The target was the PhoP regulatory network protein YrbL from Ruegeria, or possibly one domain of it.

Target sequence: MNSHQNPTLLELGNSPVIAKGNRQFVYEHPFDKGLLLKVPQPHTMDAGSRLVTDKWYDRLFRRATVFKGFMREFDEAFFLMVRHQESPDVMPVCRVFGTAPTDKGLALVYERISDPDGQLSPSLGQLIAESRLTPQHLSDLNKHFDQLSEERVVISNKNTGNLVYQTWPDGSGRWVWIDSFGSKQVIPLRRWVRSYNDRKLGQVRKKFFDLIDAAKG

Starting minibinder, 69 residues: PSEKEQFKMDLDEYLAAVEGDSDEFIQDSTDALRDGEISKKEYDANMKFISNVMPLIRKMIRLMKKAVD

The predicted pose of the binder on its target:
């Protein structure tokens, strides 16, 4: 009887959970400080564990409900990564690199957005709460929303915690979505009607600038 | 539930989600017209588009449910 190690199975038992949501945990990658891992919460795994079947109608509906968020984000990031393959630093969303098997289940592998000191880049929500927004942040935020519209990026949530500002040693920076990008829609109305996507982006933009303005008061 | 019953339930869930997407699009277009963010011509095009698409989707779902009977 042979015993096999699985050298590609990541062991997350010793890795700290850096974010804990209702549907997923976020871990530091144990070997690559440039990566984060998102793993679905155990209580949702059984409902979505069947991903593929020979039945045609199961293929149509894709019984991967626990992983559908991963699929949405990967799909959105994939085409942006193709567009920006020569200059990935201008990506408006974090890169998504694929999946990795772990001792906690299948993980989605994401780009870790960090500042030069190695700490996670601060979110818009954090910058507002700590009164750290500068004119550069605001100018870049306007450019960011213009870019989202030009590149037809779908943002599916209005949470200021999902948009972070990465800086580089030369003092420049960029806004990057780390979660909640990609369409939750079953039919791609935001893809088919550009003005619809632009209006939804405008609602996020208005909410964020309203929150910024309120914090000034 | 049986495989047949689960399939019909999945179709119902799919249709409910599609109806929700349609309702959101219609409401957004209505609000956009009220707020002056789109023209009447653009609003009418959106309503025509969704009114043409949704009956086809509903018919597709009905036929798919029938196919497993």

The site combined a hydrophobic stretch of the target (Val186, Ile187, Leu189, Trp192, Val193 and Tyr196), the positively charged Arg199 and an aromatic patch around Trp56. The binder lay against it with two helices. All structures and binding effects here were computed, and experiments would be needed to confirm them. Each candidate was built on, and compared with, the best design so far, called the template.

The first candidate carried Phe7Trp/Glu37Ser. Binder Phe7 had only grazed target Trp56, while Glu37, in the loop between the helices, had formed a salt bridge with target Arg199. The ranking hardly moved, and the template was kept. Trp7 packed against target Trp56 and Tyr57, whereas Ser37 scarcely reached the arginine, so a gain and a loss may have cancelled.

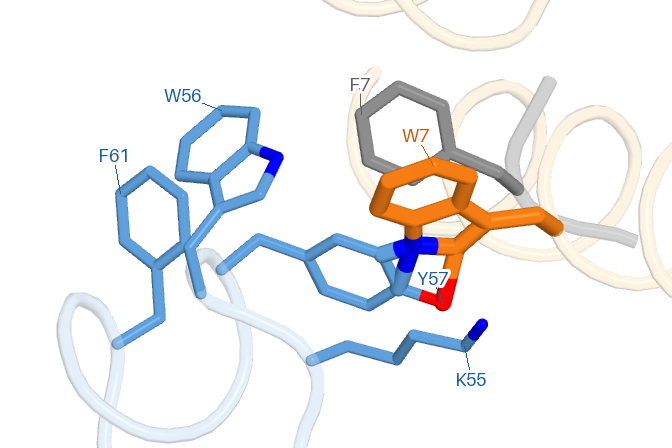
Phe7Trp near target Trp56, Tyr57 and Phe61, with the old side chain gray, the new one orange and target residues blue. These views use one predicted model apiece and draw its polar contacts as dashes; some don't hold up in repeat predictions, and the text doesn't count them.

Asp28Trp replaced a first-helix residue that lay against target Tyr196 and paired with Arg199. It was predicted to impair binding and was dropped. No reliable pose emerged, but the bulky indole may have crowded these neighbors.

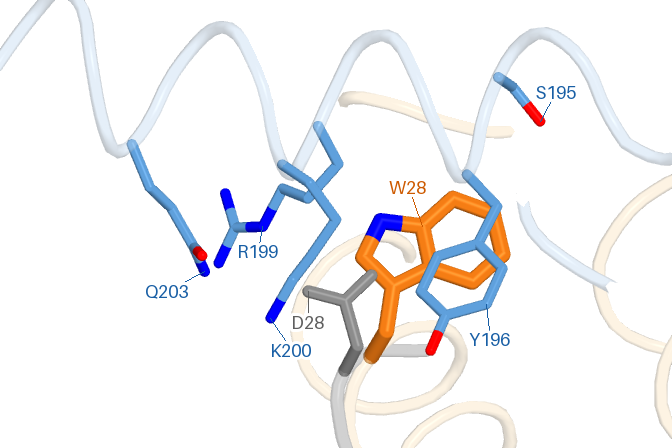
Asp28Trp beside target Tyr196, Arg199 and Lys200.

On the second helix, Ile50Phe changed a side chain resting on target Leu189. This candidate ranked about level and was not retained. The ring kept that contact, but binder Phe49 lost target Trp192 and binder Ile57 lost target Ile187. Extra bulk apparently offered no net benefit.

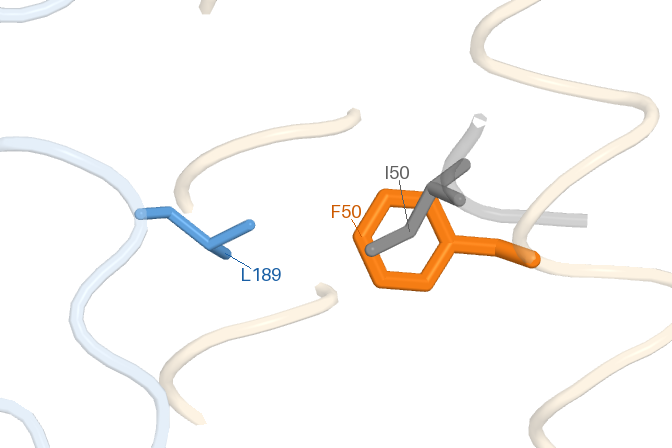
Ile50Phe beside target Leu189.

Glu3Ala/Asp28Ser altered Glu3, which had no stable target partner, and Asp28, the neighbor of target Tyr196 and Arg199. The pair ranked higher and became the template. Ser28 kept the tyrosine contact without the salt bridge, and Ala3 stayed unengaged. Packing also loosened between binder Ala32 and target Arg199, and between binder Ile57 and target Ile187. A small residue may have suited position 28, but the contacts did not explain the gain, and neither substitution was tested alone.

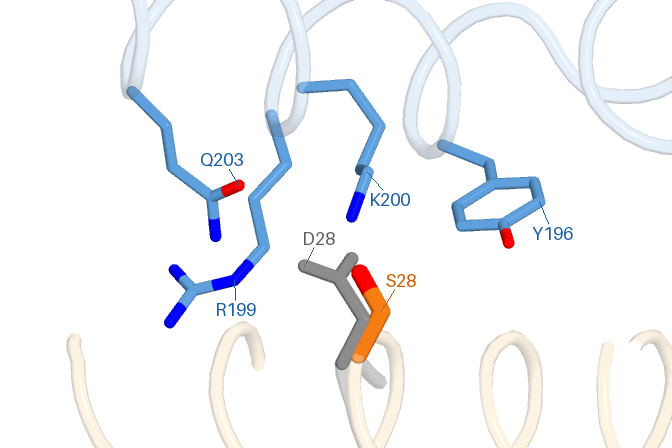
Asp28Ser with target Tyr196, Arg199 and Lys200.

Phe25Leu exchanged a first-helix ring that nestled against target Leu189, Val193 and Tyr196. The result was a far poorer predicted binder and was discarded. It could not be placed with confidence. Leucine, although hydrophobic, probably lacked the broad, flat surface needed to fill this patch.

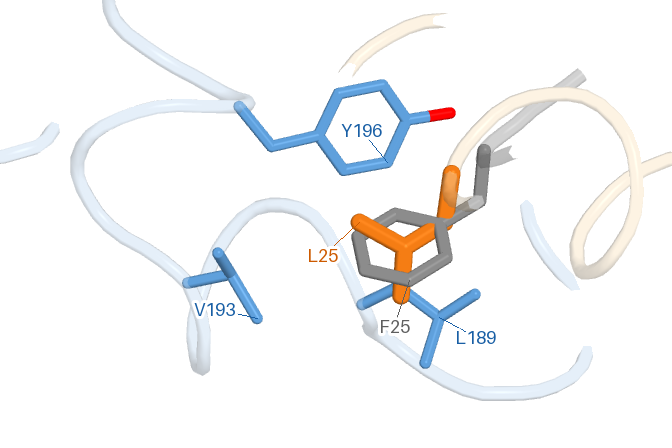
Phe25Leu among target Leu189, Val193 and Tyr196.

In Asp31Gln/Ala32Leu, both original first-helix residues had only brushed target Arg199. The combination was computed to be strongly unfavorable, so the template stood. With the pose uncertain, the cause was open: leucine may have crowded the arginine, or removing a nearby negative charge may have mattered.

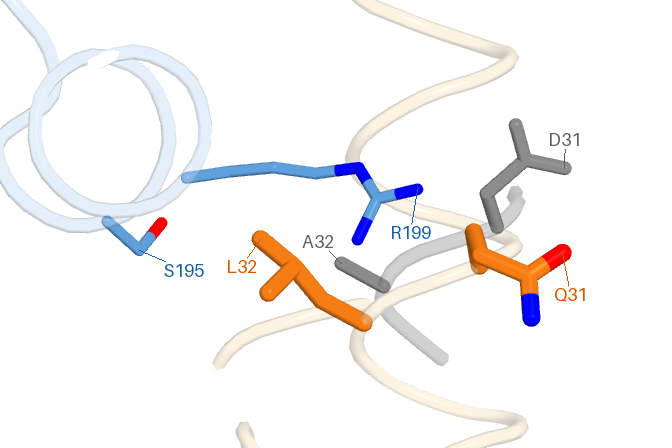
Asp31Gln/Ala32Leu near target Ser195 and Arg199.

Gln6Glu added a charge early in the first helix, where glutamine had made no lasting target contact. Predicted binding was essentially unchanged, and the substitution was left out. Glu6 likewise found no partner, although binder Ile57 regained target Ile187.

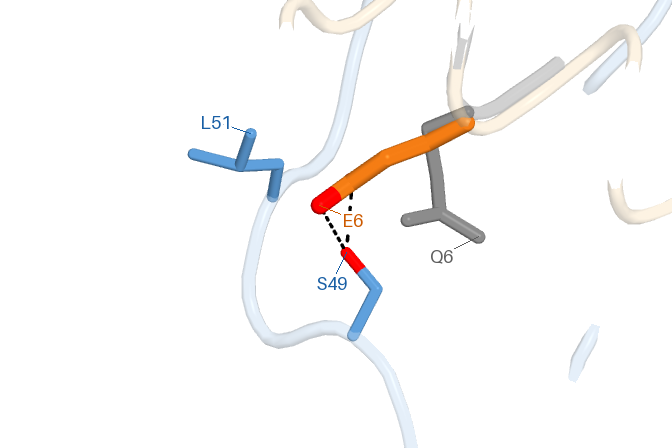
Gln6Glu near target Ser49 and Leu51, with the old binder laid onto the new pose.

Glu37Leu replaced the loop carboxylate that paired with target Arg199. It ranked lower and was set aside, with no dependable pose. Because serine had been tolerated here alongside Phe7Trp, the lost salt bridge may not have been the whole cause; a greasy side chain probably also suited this charged setting poorly.

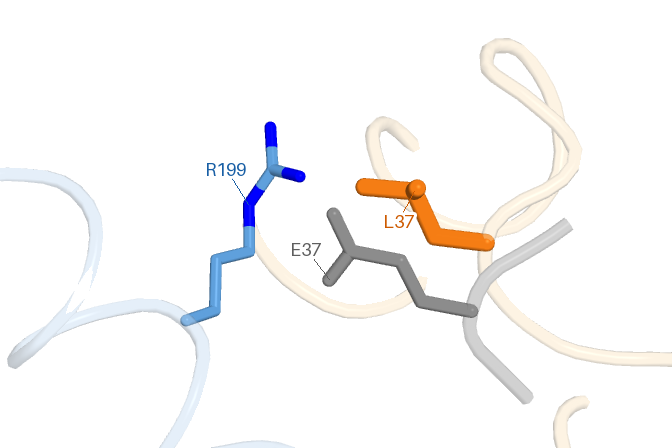
Glu37Leu beside target Arg199.

Val18Ser/Glu37Arg changed that same glutamate and a first-helix valine lying on target Val186 and Ile187. This was a poorer predicted binder and went no further. Its placement was uncertain. Repulsion from target Arg199, or a hydroxyl facing a hydrophobic loop, could have been responsible.

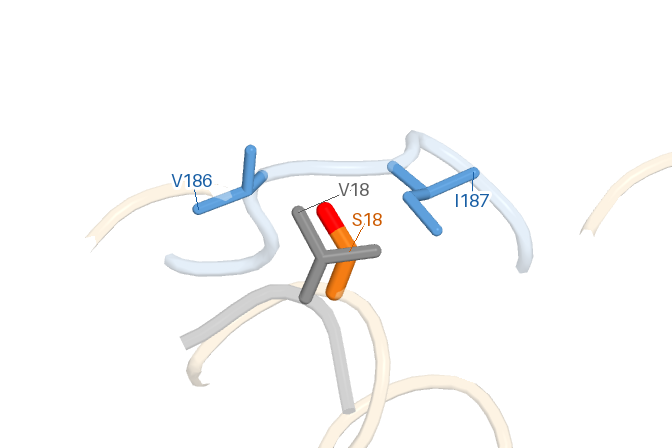
Val18Ser beside target Val186 and Ile187.

Phe49Leu altered a second-helix residue that touched target Leu189 and Trp192 in the template. It was predicted to improve binding and was carried forward. Leu49 kept only the tryptophan contact, so added packing did not explain the gain; perhaps the smaller side chain fitted more comfortably.

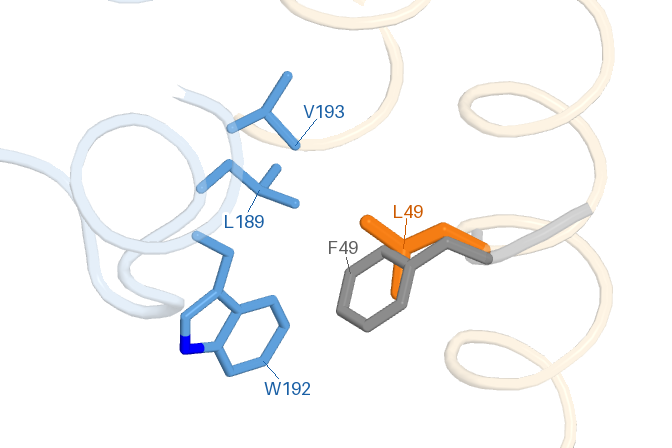
Phe49Leu with target Leu189, Trp192 and Val193.

Lys4Met/Ala67Gly involved both ends of the binder, where Lys4 had skimmed target Tyr57 and Ala67 had rested on target Trp56. The candidate ranked much the same and was not adopted. Neither new residue held a contact. Binder Phe7 also lost target Tyr57 and Phe61, and binder Asp10 lost its salt bridge to target Arg63, suggesting that this end of the interface was forgiving.

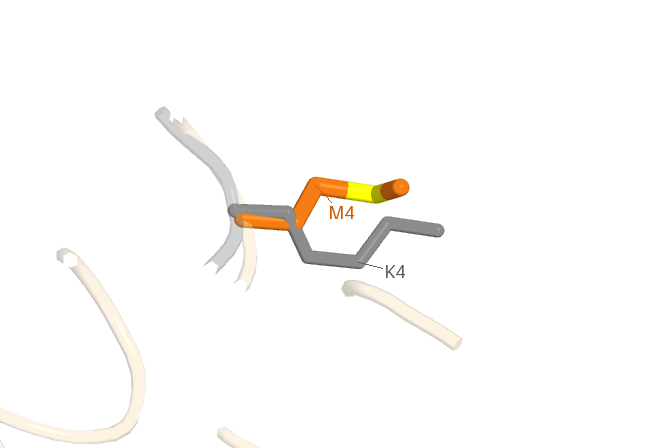
Lys4Met, with the old binder laid onto the new pose and no target residue close enough to draw.

Asp35Leu/Leu49Ala replaced a first-helix aspartate paired with target Arg199 and the leucine against target Trp192. Together they ranked worse, leaving the template in place. Leu35 hardly reached the arginine, and Ala49 had no steady partner. Losing either the charge pair or the hydrophobic contact could have accounted for the decline.

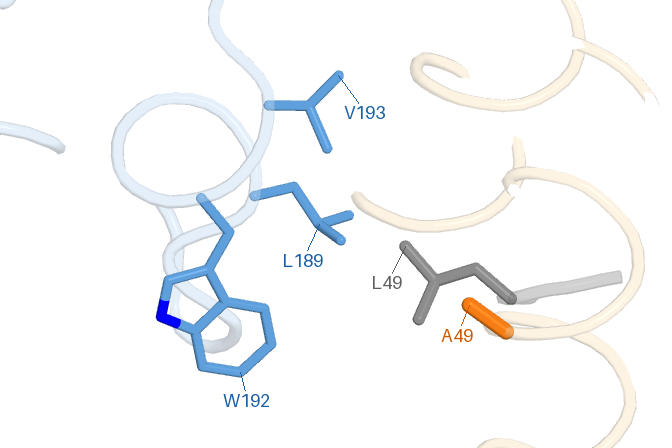
Leu49Ala near target Leu189, Trp192 and Val193.

Lys4Leu/Phe25Glu revisited the lysine at the edge of target Tyr57 and the ring on target Leu189, Val193 and Tyr196. It ranked far lower and was rejected. No trustworthy pose was obtained. Placing a carboxylate in a hydrophobic patch seemed the likelier cause, though it was not isolated.

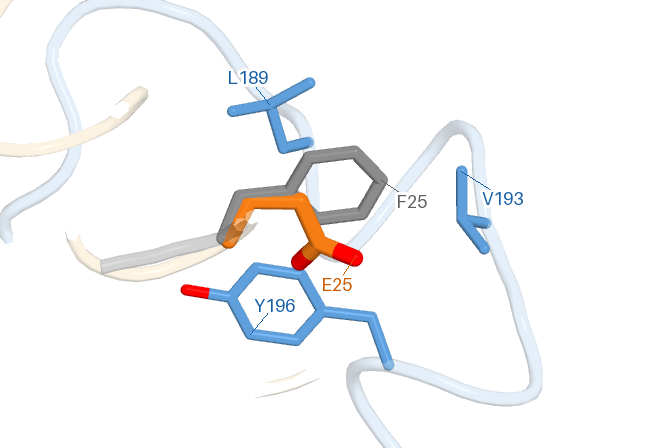
Phe25Glu among target Leu189, Val193 and Tyr196, with the variant laid onto the earlier design's pose.

Asp10Leu/Phe25Met changed the same ring along with first-helix Asp10, which had touched target Phe61 and paired with Arg63. The pair was predicted to impair binding severely and was not kept. Met25 reached all three of the ring's partners and Leu10 retained Phe61, but the salt bridge disappeared. Binder Leu11 and Val68 also lost target Phe61 and Tyr57, respectively. Flexible methionine may have been a poor stand-in for a rigid ring, although the other losses could have contributed.

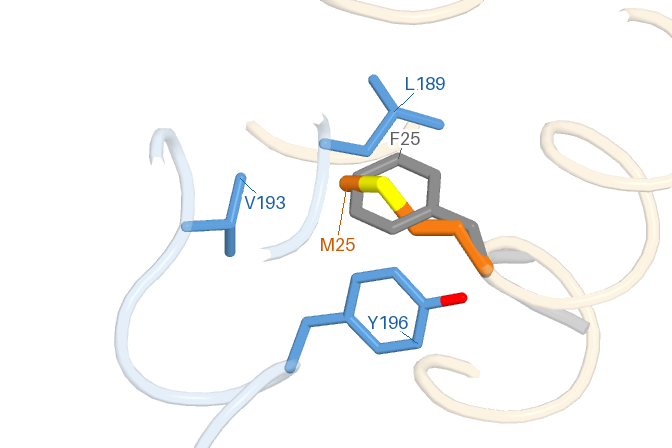
Phe25Met among target Leu189, Val193 and Tyr196.

Glu13Ala/Val18Ala shortened two first-helix residues: Glu13 had lightly touched target Arg63, and Val18 had sat against target Val186 and Ile187. The combination was computed to be favorable and became the template. Ala13 made no stable contact, Ala18 kept Ile187, and binder Ala17 now met Val186. A smaller side chain may have let the helix settle against the target loop, but the credit could not be divided.

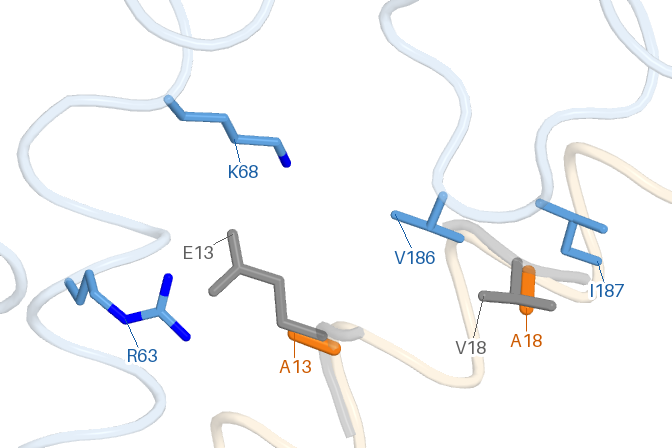
Glu13Ala/Val18Ala with target Arg63, Val186 and Ile187.

The best design overall thus carried Glu3Ala/Glu13Ala/Val18Ala/Asp28Ser/Phe49Leu. It ranked far better than the start, and its interface was predicted with confidence.

Final sequence: PSAKEQFKMDLDAYLAAAEGDSDEFIQSSTDALRDGEISKKEYDANMKLISNVMPLIRKMIRLMKKAVD

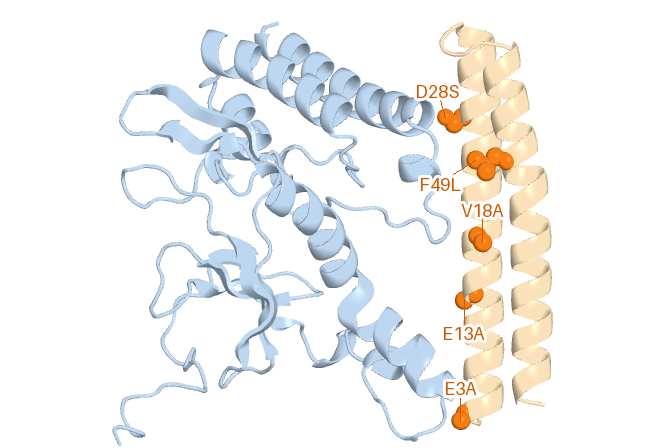
The whole final complex, with the target pale blue, the binder pale orange and side chains that differ from the start as orange spheres.

Taken together, the predictions favored phenylalanine at binder position 25, against target Leu189, Val193 and Tyr196, with leucine at 49 on target Trp192 and a hydrophobic residue at 50 on Leu189. Small side chains appeared to suit binder positions 18, 28 and 32, although that evidence came largely from paired substitutions. Binder Asp35 and Glu37 supplied negative charge to target Arg199. In the final model, binder Asp21 also hydrogen-bonded to the backbone of target Val186 and Ile187, and binder Glu24 paired with target Lys200, but neither was varied. Binder Phe7 covered the target's aromatic patch around Trp56. The changes to avoid, by these predictions, were removing the ring at 25, adding bulk at 28 and possibly 32, and putting hydrophobic or positive side chains in place of the acids at 35 and 37.